An aspartate lay beside a stretch of leucine, alanine and isoleucine, a negative charge at the edge of an oily patch. That was the landmark of the site on our target, a DUF6318 family protein from Dermacoccus.

The target sequence: MAPSDMSRIASGNGSTSTSKGTKSSAVSTSLSAPADRFAIPEAAKAHTHEGAKAFVKFYWQTLNALDRAPQEGVLPRFGASDCESCRLQEKAGKKLVAEGARIESKNARYSNFQVRKDSTPDSVIVTFVQEDDGSTRIEANGARKVLPPVNLAVAARADWNGAEWKLGASGADERP

The starting minibinder, 75 residues long: MRLYTFKSEKGAKKYAIRYGDEIVGIFKSNGKSYSFDYRDKKLIIYRVINEKETKILEKRIDSAKELFKFIKNFS

A model of the two together, with the target as the first chain:
């Protein structure tokens, strides 16, 4: 009584090649990515200045991902409840969702991450440069509108709540 | 995400995000917190208290340039 396990019939996975002309649909949805896209990376979990920088970078990468594929409820996972800039960012994202719109940035990049000297272990102020070469707002009906380039000096405060970083505040000024 | 920061003549920092013809923002004026939506030449300003928004003003503004002038001088 040992139905073997091994005599697995290797059914040639060519399957029914008789309907070939219609097999063009890629199976991109079988790529099981996505949930990890919003997971805090390990480097961002450390209660250190380097961890705070990694967390702030993750937050801005998440903002860019949410512009490209809008989804409510993601940013609140990473922002403190009293973060006004976080609330503004979530409000803006909710409008994209409601309208079926999205934004594709061109060459989005983040550089020159620094920890400001007046930081404390539990409240770290991270500064960096945010740039892109413009972007396109794409409406639900496919209409497109070009948006101007971004060149910003960003400051973000990461607050440690005893277990993880949360974004506490942020702001930006245009660079020359 | 195009988070803008701008100063007003009253000294308060202001933040805005622009998505094409739509602008969403927050600002402070005289120690009070506000947010706004701008789309289709319509500005709506909300007073913000404890994260709750209450609409206080609705106004036609013909361009983003005029919007930022108006917000800079809001009192």
């Amino acid at each position: 009584m040992a139905p073997s396990d091994m005599s697995r019939i290797a059914s040639g996975n060519g399957s029914t090649s008789t309907s070939k002309g219609t097999k063009s649909s890629a199976v991109s949805t079988s790529l099981s990515a996505p949930a990890d896209r919003f997971a805090i990376p390990e480097a961002a979990k450390a209660h250190t200045h380097e961890g705070a920088k990694a967390f702030v970078k993750f937050y801005w990468q998440t903002l860019n991902a949410l512009d490209r594929a809008p989804q409510e409820g993601v940013l609140p996972r990473f922002g403190a409840s009293d973060c006004e800039s976080c609330r503004l960012q979530e409000k803006a994202g909710k409008k994209l969702v409601a309208e079926g719109a999205r934004i594709e940035s061109k060459n989005a990049r983040y550089s020159n991450f620094q920890v400001r000297k007046d930081s404390t272990p539990d409240s770290v102020i991270v500064t960096f440069v945010q740039e892109d070469d413009g972007s396109t707002r794409i409406e639900a009906n496919g209409a497109r509108k070009v948006l101007p380039p971004v060149n910003l000096a960003v400051a973000a405060r990461a607050d440690w709540n005893g277990a993880e970083w949360k974004l506490g505040a942020s702001g930006a000024d245009e660079r020359p | 995400m195009r988070l803008y920061t701008f100063k007003s003549e009253k000294g308060a920092k202001k933040y805005a995000i622009r998505y094409g013809d739509e602008i969403v923002g927050i600002f402070k004026s005289n120690g009070k917190s506000y947010s706004f939506d701008y789309r289709d030449k319509k500005l709506i300003i909300y007073r913000v208290i404890n994260e709750k928004e209450t609409k206080i003003l609705e106004k036609r503004i013909d361009s983003a340039k005029e919007l930022f002038k108006f917000i800079k001088n809001f009192s």

Every structure and binding effect here was predicted, not measured.

The binder laid its strands across a target helix. Its Tyr19 hydrogen-bonded to that aspartate, Asp67, while its Ile17 and Ile26 rested on target Leu88. Nearby, acidic binder residues paired with target Lys91, Lys95 and Arg137. Each variant was made from the best design so far and compared with it.

## Variant 1: Y15D+E22K+D37S

Binder Tyr15 grazed target Leu88 and Ser170, Glu22 formed salt bridges with target Lys95 and Arg137, and Asp37 paired with target Lys91. The variant ranked far lower. No reliable pose emerged, plausibly because the mutations removed acids facing a positive surface and put a lysine there.

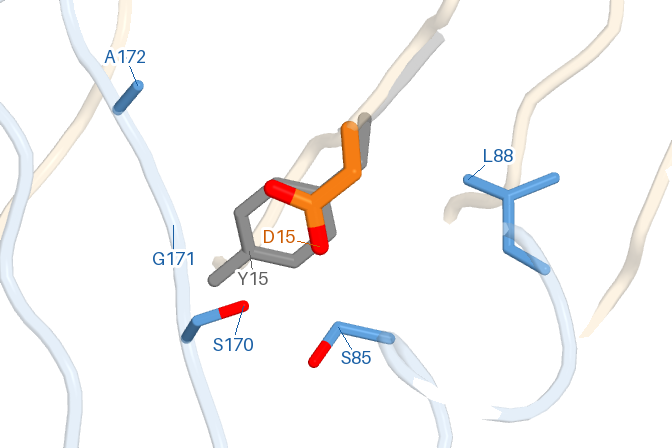
Y15D is overlaid on the earlier pose near target Leu88 and Ser170, with the old side chain gray, the new one orange and target residues blue. These views use one predicted model apiece and draw its polar contacts as dashes; the description keeps to bonds found in a majority of the models.

## Variant 2: K14R+Y19K+V24F

Binder Lys14 had no steady partner, Tyr19 touched target Asp67, Ala92 and Ile103, and Val24 leaned on target Lys95. Predicted affinity rose sharply, and this became the best design so far.

In a shifted pose, binder Lys19 formed a salt bridge with target Asp67 while still lying against Ala92 and Ile103. Lysine, a hydrocarbon stalk with a charged tip, seemed suited to that mixed surface. Binder Phe24 spread over target Lys91, Ala92 and Lys95, and binder Ser35 gained a hydrogen bond to Lys91. No mutation could take sole credit.

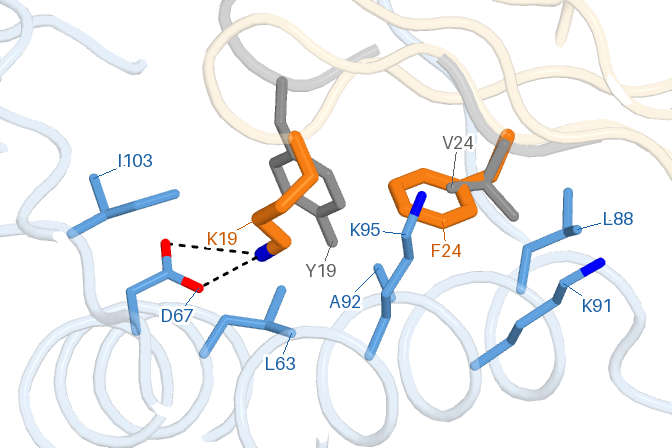
Y19K+V24F appears with target Asp67, Lys91, Ala92, Lys95 and Ile103, the old binder overlaid on the new pose.

## Variant 3: F36M+D37V+E53Y

Binder Asp37 now paired with target Lys95, while Glu53 paired with target Lys91 and Phe36 brushed it. This combination was computed to be unfavorable. Met36 and Val37 made no steady contact, Tyr53 hydrogen-bonded to Lys91, and binder Phe24 left that lysine. The lost salt bridges probably outweighed a new one between binder Asp21 and target Arg137.

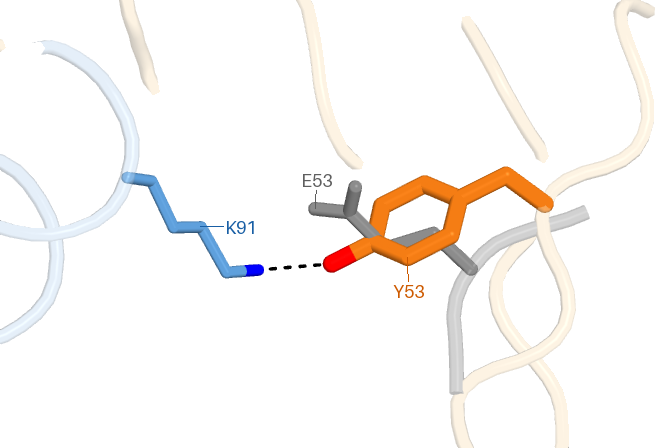
E53Y is shown beside target Lys91.

## Variant 4: Y4P+D21N+E22Q

Binder Tyr4 rested on target Gly171, Asp21 paired with target Lys145, and Glu22 with target Lys95 and Arg137. The result was a large predicted loss. The pose moved, Pro4 had no steady partner, and the amides kept some contact but no salt bridges. Charge may thus have mattered more than shape, although the proline clouded the comparison.

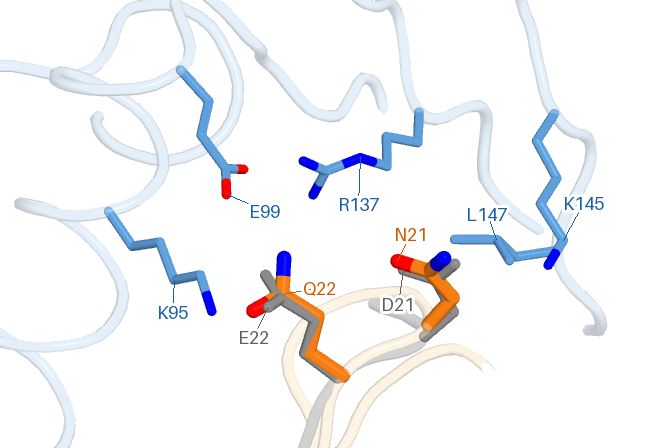
D21N+E22Q is shown with target Lys95, Arg137 and Lys145.

## Variant 5: Y4R+K19Y+F24Y

Here the binder positions were Tyr4, on target Gly171; Lys19, paired with target Asp67; and Phe24, across target Lys91, Ala92 and Lys95. The modelled interface deteriorated badly. As the binder shifted, Tyr19 traded the salt bridge for a hydrogen bond, and Tyr24 lost Lys91. A new salt bridge from Arg4 to target Asp5 apparently could not compensate.

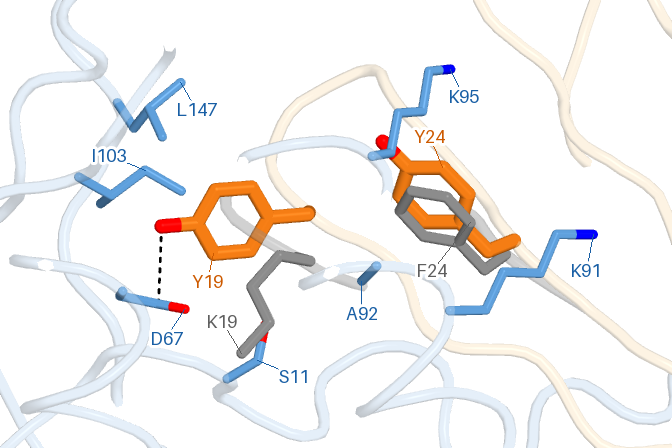
K19Y+F24Y appears among target Asp67, Ala92, Lys95 and Ile103.

## Variant 6: L3M+K19E+D21M

Binder Leu3 skimmed target Ala172, while Lys19 and Asp21 paired with target Asp67 and Lys145, respectively. Predicted affinity fell steeply. Both salt bridges vanished in the altered pose, though Met3 reached target Ser85 and Gln89. Glu19 kept only target Ile103, and I would suspect repulsion from Asp67.

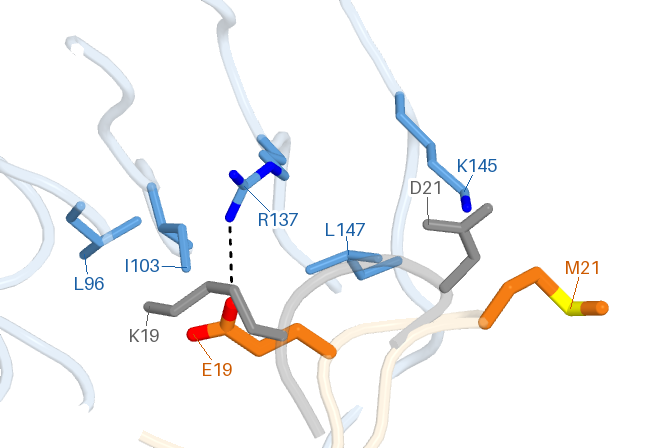
K19E+D21M appears near target Ile103 and Lys145, the old binder overlaid on the new pose.

## Variant 7: R14K+K19Y+F24L

Binder Arg14 lacked a steady contact, Lys19 held target Asp67, and Phe24 covered target Lys91, Ala92 and Lys95. This variant ranked lower. The pose changed, with Tyr19 hydrogen-bonding to Asp67 and nestling against target Ala92, Leu96 and Ile103, while Leu24 missed Lys91. That packing seemed an incomplete substitute for the charge pair and the broad ring at position 24.

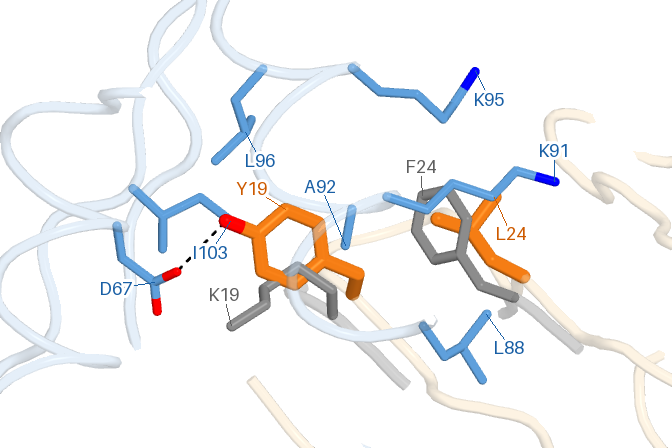
K19Y+F24L is shown with target Asp67, Ala92, Lys95 and Leu96.

## Variant 8: D21F+G25L+E53Y

Binder Asp21 and Glu53 bridged to target Lys145 and Lys91, and Gly25 just reached target Leu88. The predicted loss was large, and the binder could not be placed with confidence. Losing the acids was one plausible cause, and adding bulk at a strand glycine was another.

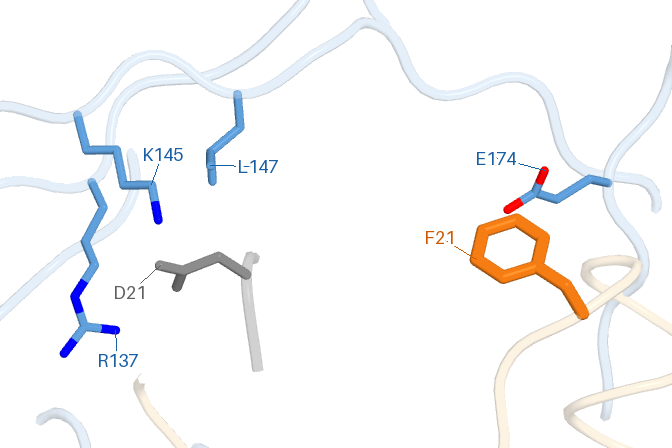
D21F is overlaid on the earlier pose near target Arg137, Lys145 and Leu147.

## Variant 9: Y4Q+K19Y+F24Y

We came back to binder Tyr4 on target Gly171, Lys19 on target Asp67, and Phe24 along the target helix. The variant ranked far lower. In the rearranged complex, Gln4 hydrogen-bonded to target Glu174, Tyr19 merely grazed target Leu147, and binder Glu22 lost target Lys95. The resemblance to variant 5 cast suspicion on the new tyrosines, but both variants also removed Tyr4.

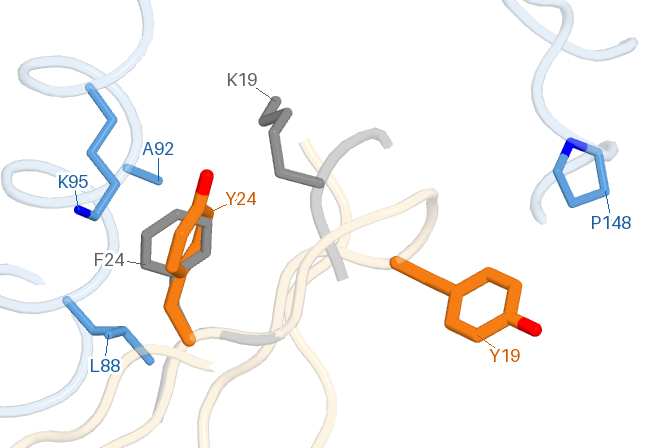
K19Y+F24Y appears near target Leu88, Ala92 and Lys95, the old binder overlaid on the new pose.

## Variant 10: F6I+G20M+F36Q

Binder Phe6 sat against target Ile125, Ala155, Ala169 and Ser170. Gly20 lightly touched target Ile103 and Leu147, as Phe36 did target Lys91. These mutations were computed to be strongly unfavorable. The pose shifted and Met20 settled on Ile103 and Leu147, but Ile6 made no steady contact. Perhaps the shorter, branched side chain could not reach the ring's hydrophobic patch.

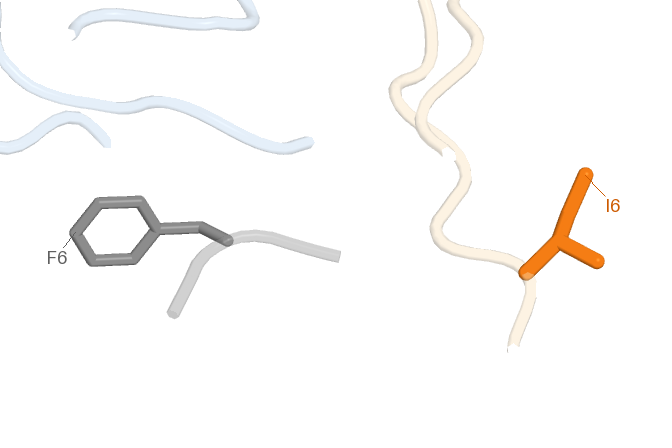
F6I is shown with the old binder overlaid on the new pose and no target residue close enough to draw.

## Variant 11: Y15V+E22V+D40W

Binder Tyr15 lay on target Glu84, Glu22 paired with target Lys95 and Arg137, and Asp40 with target Lys145. Predicted affinity fell a long way. In the new pose Val15 touched target Glu84 and Leu88, but Val22 lost contact and Trp40 only brushed Lys145. Hydrophobic groups looked like poor replacements for acids facing these basic residues.

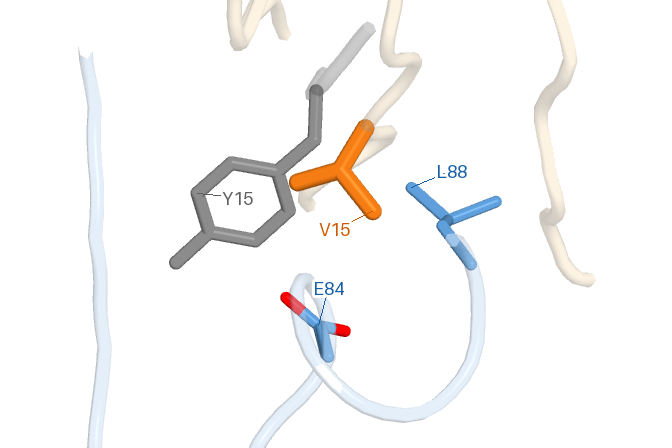
Y15V is shown beside target Glu84 and Leu88.

## Variant 12: D37Y+R39Y+E53M

Binder Asp37 and Glu53 held target Lys95 and Lys91. Binder Arg39 paired with target Glu139, close to the like charges of Arg137 and Lys145. The modelled interface deteriorated greatly. Tyr37 hydrogen-bonded to Lys95, but Tyr39 and Met53 scarcely reached the target, and the displaced binder's Phe24 and Ser35 lost Lys91. The missing salt bridges were the likely cost.

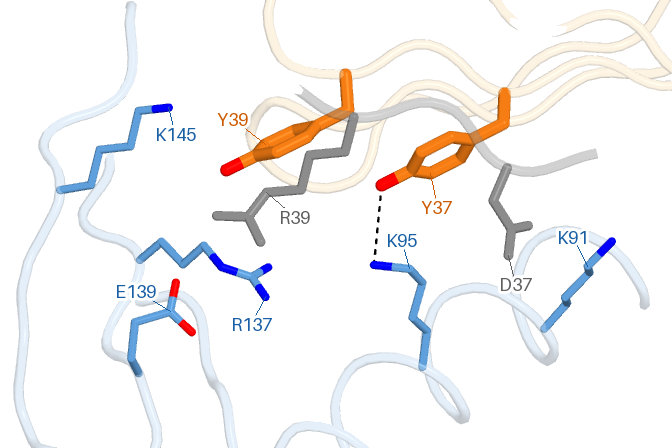
D37Y+R39Y appears with target Lys95, Arg137, Glu139 and Lys145.

## Variant 13: F6M+E22D+G25L

Binder Phe6 occupied the patch around target Ile125, Glu22 bridged target Lys95 and Arg137, and Gly25 skimmed target Leu88. A large predicted loss followed. Asp22 kept those salt bridges, but Met6 left the patch, and the pose moved binder Arg39 from target Glu139 to Glu99. Removing the ring or crowding position 25 therefore seemed a likelier cause than shortening the acid.

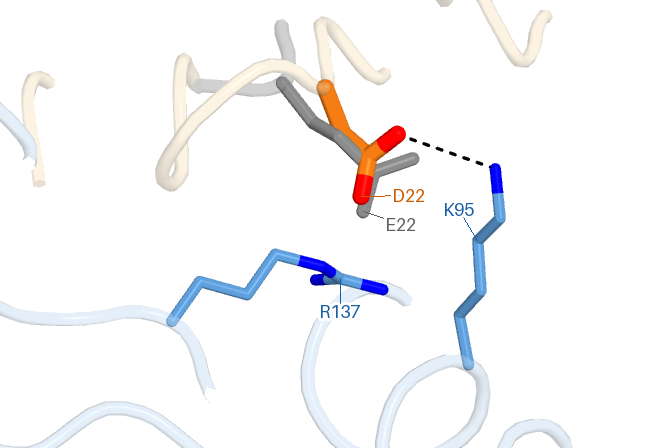
E22D is shown with target Lys95 and Arg137.

## Variant 14: R2M+L3M+I26V

Binder Arg2 formed a salt bridge with target Asp173, Leu3 grazed target Ala172, and Ile26 rested on target Glu84 and Leu88. This variant ranked higher and became the best design so far. Met2 only brushed target Leu152, Met3 had no steady partner, and Val26 kept the isoleucine's neighbors. These contacts did not explain the predicted gain.

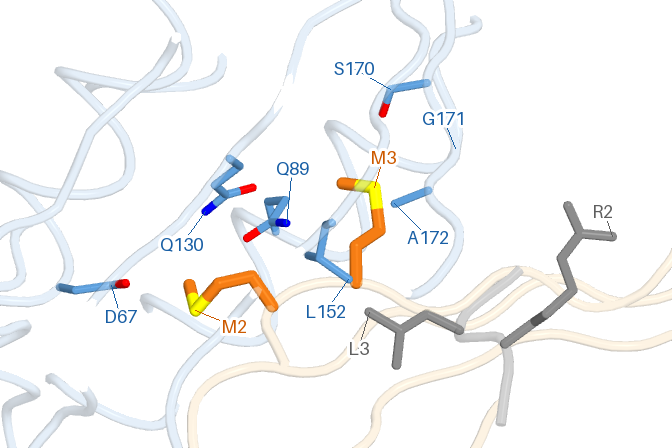
R2M+L3M appears near target Leu152 and Ala172, the old binder overlaid on the new pose.

## Variant 15: I17R+D21N+F24P

Binder Ile17 lay against target Leu88 and Gln89, Asp21 paired with target Lys145, and Phe24 covered the target helix. Predicted affinity fell drastically, leaving no trustworthy pose. Proline lacks the backbone hydrogen used in strand pairing and may have disturbed the sheet, while arginine probably suited the Leu88 surface poorly.

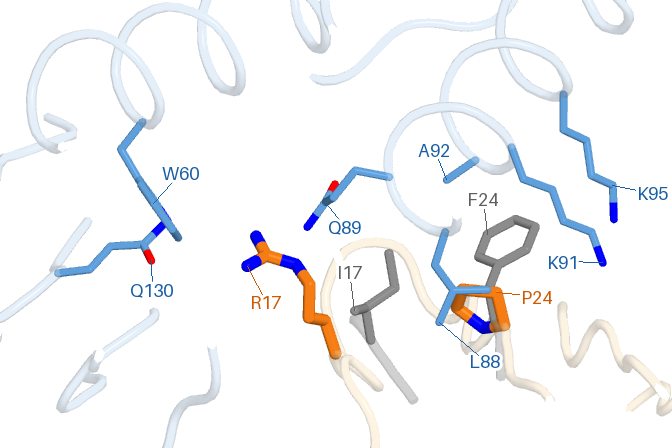
I17R+F24P is overlaid on the earlier pose near target Leu88, Gln89, Ala92 and Lys95.

## Variant 16: D21T+F24Y+E53R

Binder Asp21 bridged to target Lys145, while Phe24 and Glu53 both engaged target Lys91. The set was computed to be highly unfavorable. With no dependable pose, I could only infer that removing the acids and placing arginine near Lys91 spoiled the charge match.

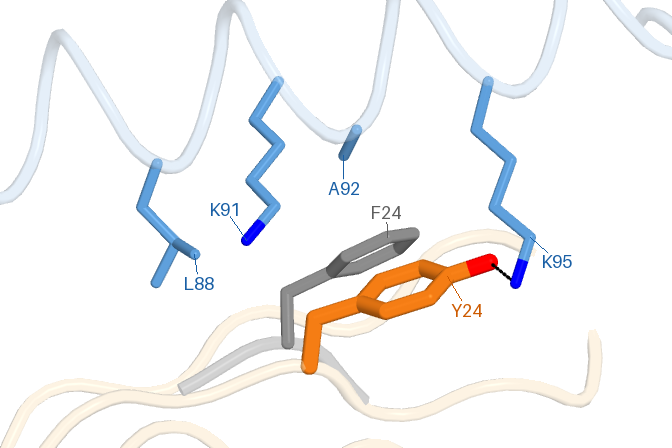
F24Y is shown with target Leu88, Lys91, Ala92 and Lys95.

## Variant 17: D21E+D37P+Y46E

Binder Asp21 and Asp37 paired with target Lys145 and Lys95, and Tyr46 made glancing contact with target Lys91. The variant ranked far lower, and its placement was uncertain. Glu21 preserved the charge, so my main suspect was Pro37, which removed an acid and could have distorted its strand.

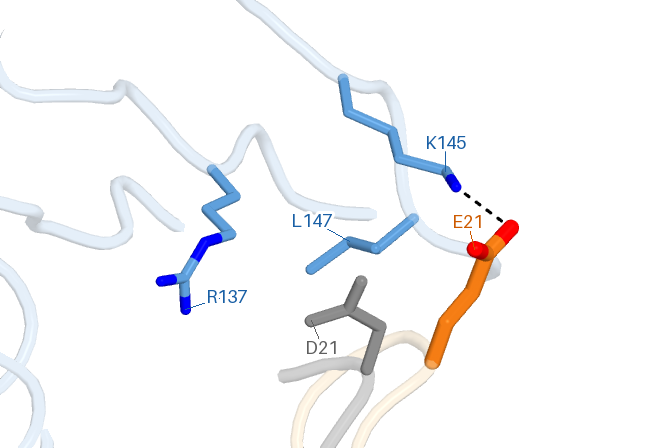
D21E is shown near target Arg137, Lys145 and Leu147.

## What the target favored

The overall best was variant 14, which carried K14R+Y19K+V24F together with R2M+L3M+I26V. It ranked far higher than the start, and its interface was predicted with confidence.

The final sequence: MMMYTFKSEKGAKRYAIRKGDEIFGVFKSNGKSYSFDYRDKKLIIYRVINEKETKILEKRIDSAKELFKFIKNFS

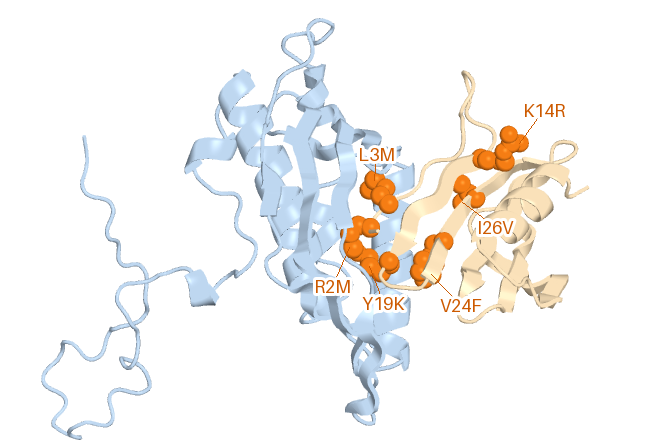
The final complex is shown with the target pale blue, the binder pale orange and side chains that differ from the start as orange spheres.

So what did this target want? The mutations always came in groups, so the preference at any one position remained an inference. At the center, the predictions favored a lysine at binder position 19, reaching past target Ala92 and Ile103 to Asp67, along with a phenylalanine at 24 across the helix. Binder Tyr15, Ile17 and Val26 supplied nonpolar surface against target Leu88.

Around that center, the predictions favored acids at binder positions 21 and 40 for target Lys145, at 22 and 37 for target Lys95, and at 53 for target Lys91. Binder Ser35 added a hydrogen bond to Lys91, and binder Arg39 a salt bridge to target Glu139.

They disfavored combinations that stripped away those acids, put tyrosine or glutamate at 19 or tyrosine at 24, replaced binder Phe6 or Gly25, or set proline in a strand. The favored binder offered an intact sheet, with hydrophobic side chains on the target helix, a positive charge at target Asp67, and negative charges facing the target's lysines.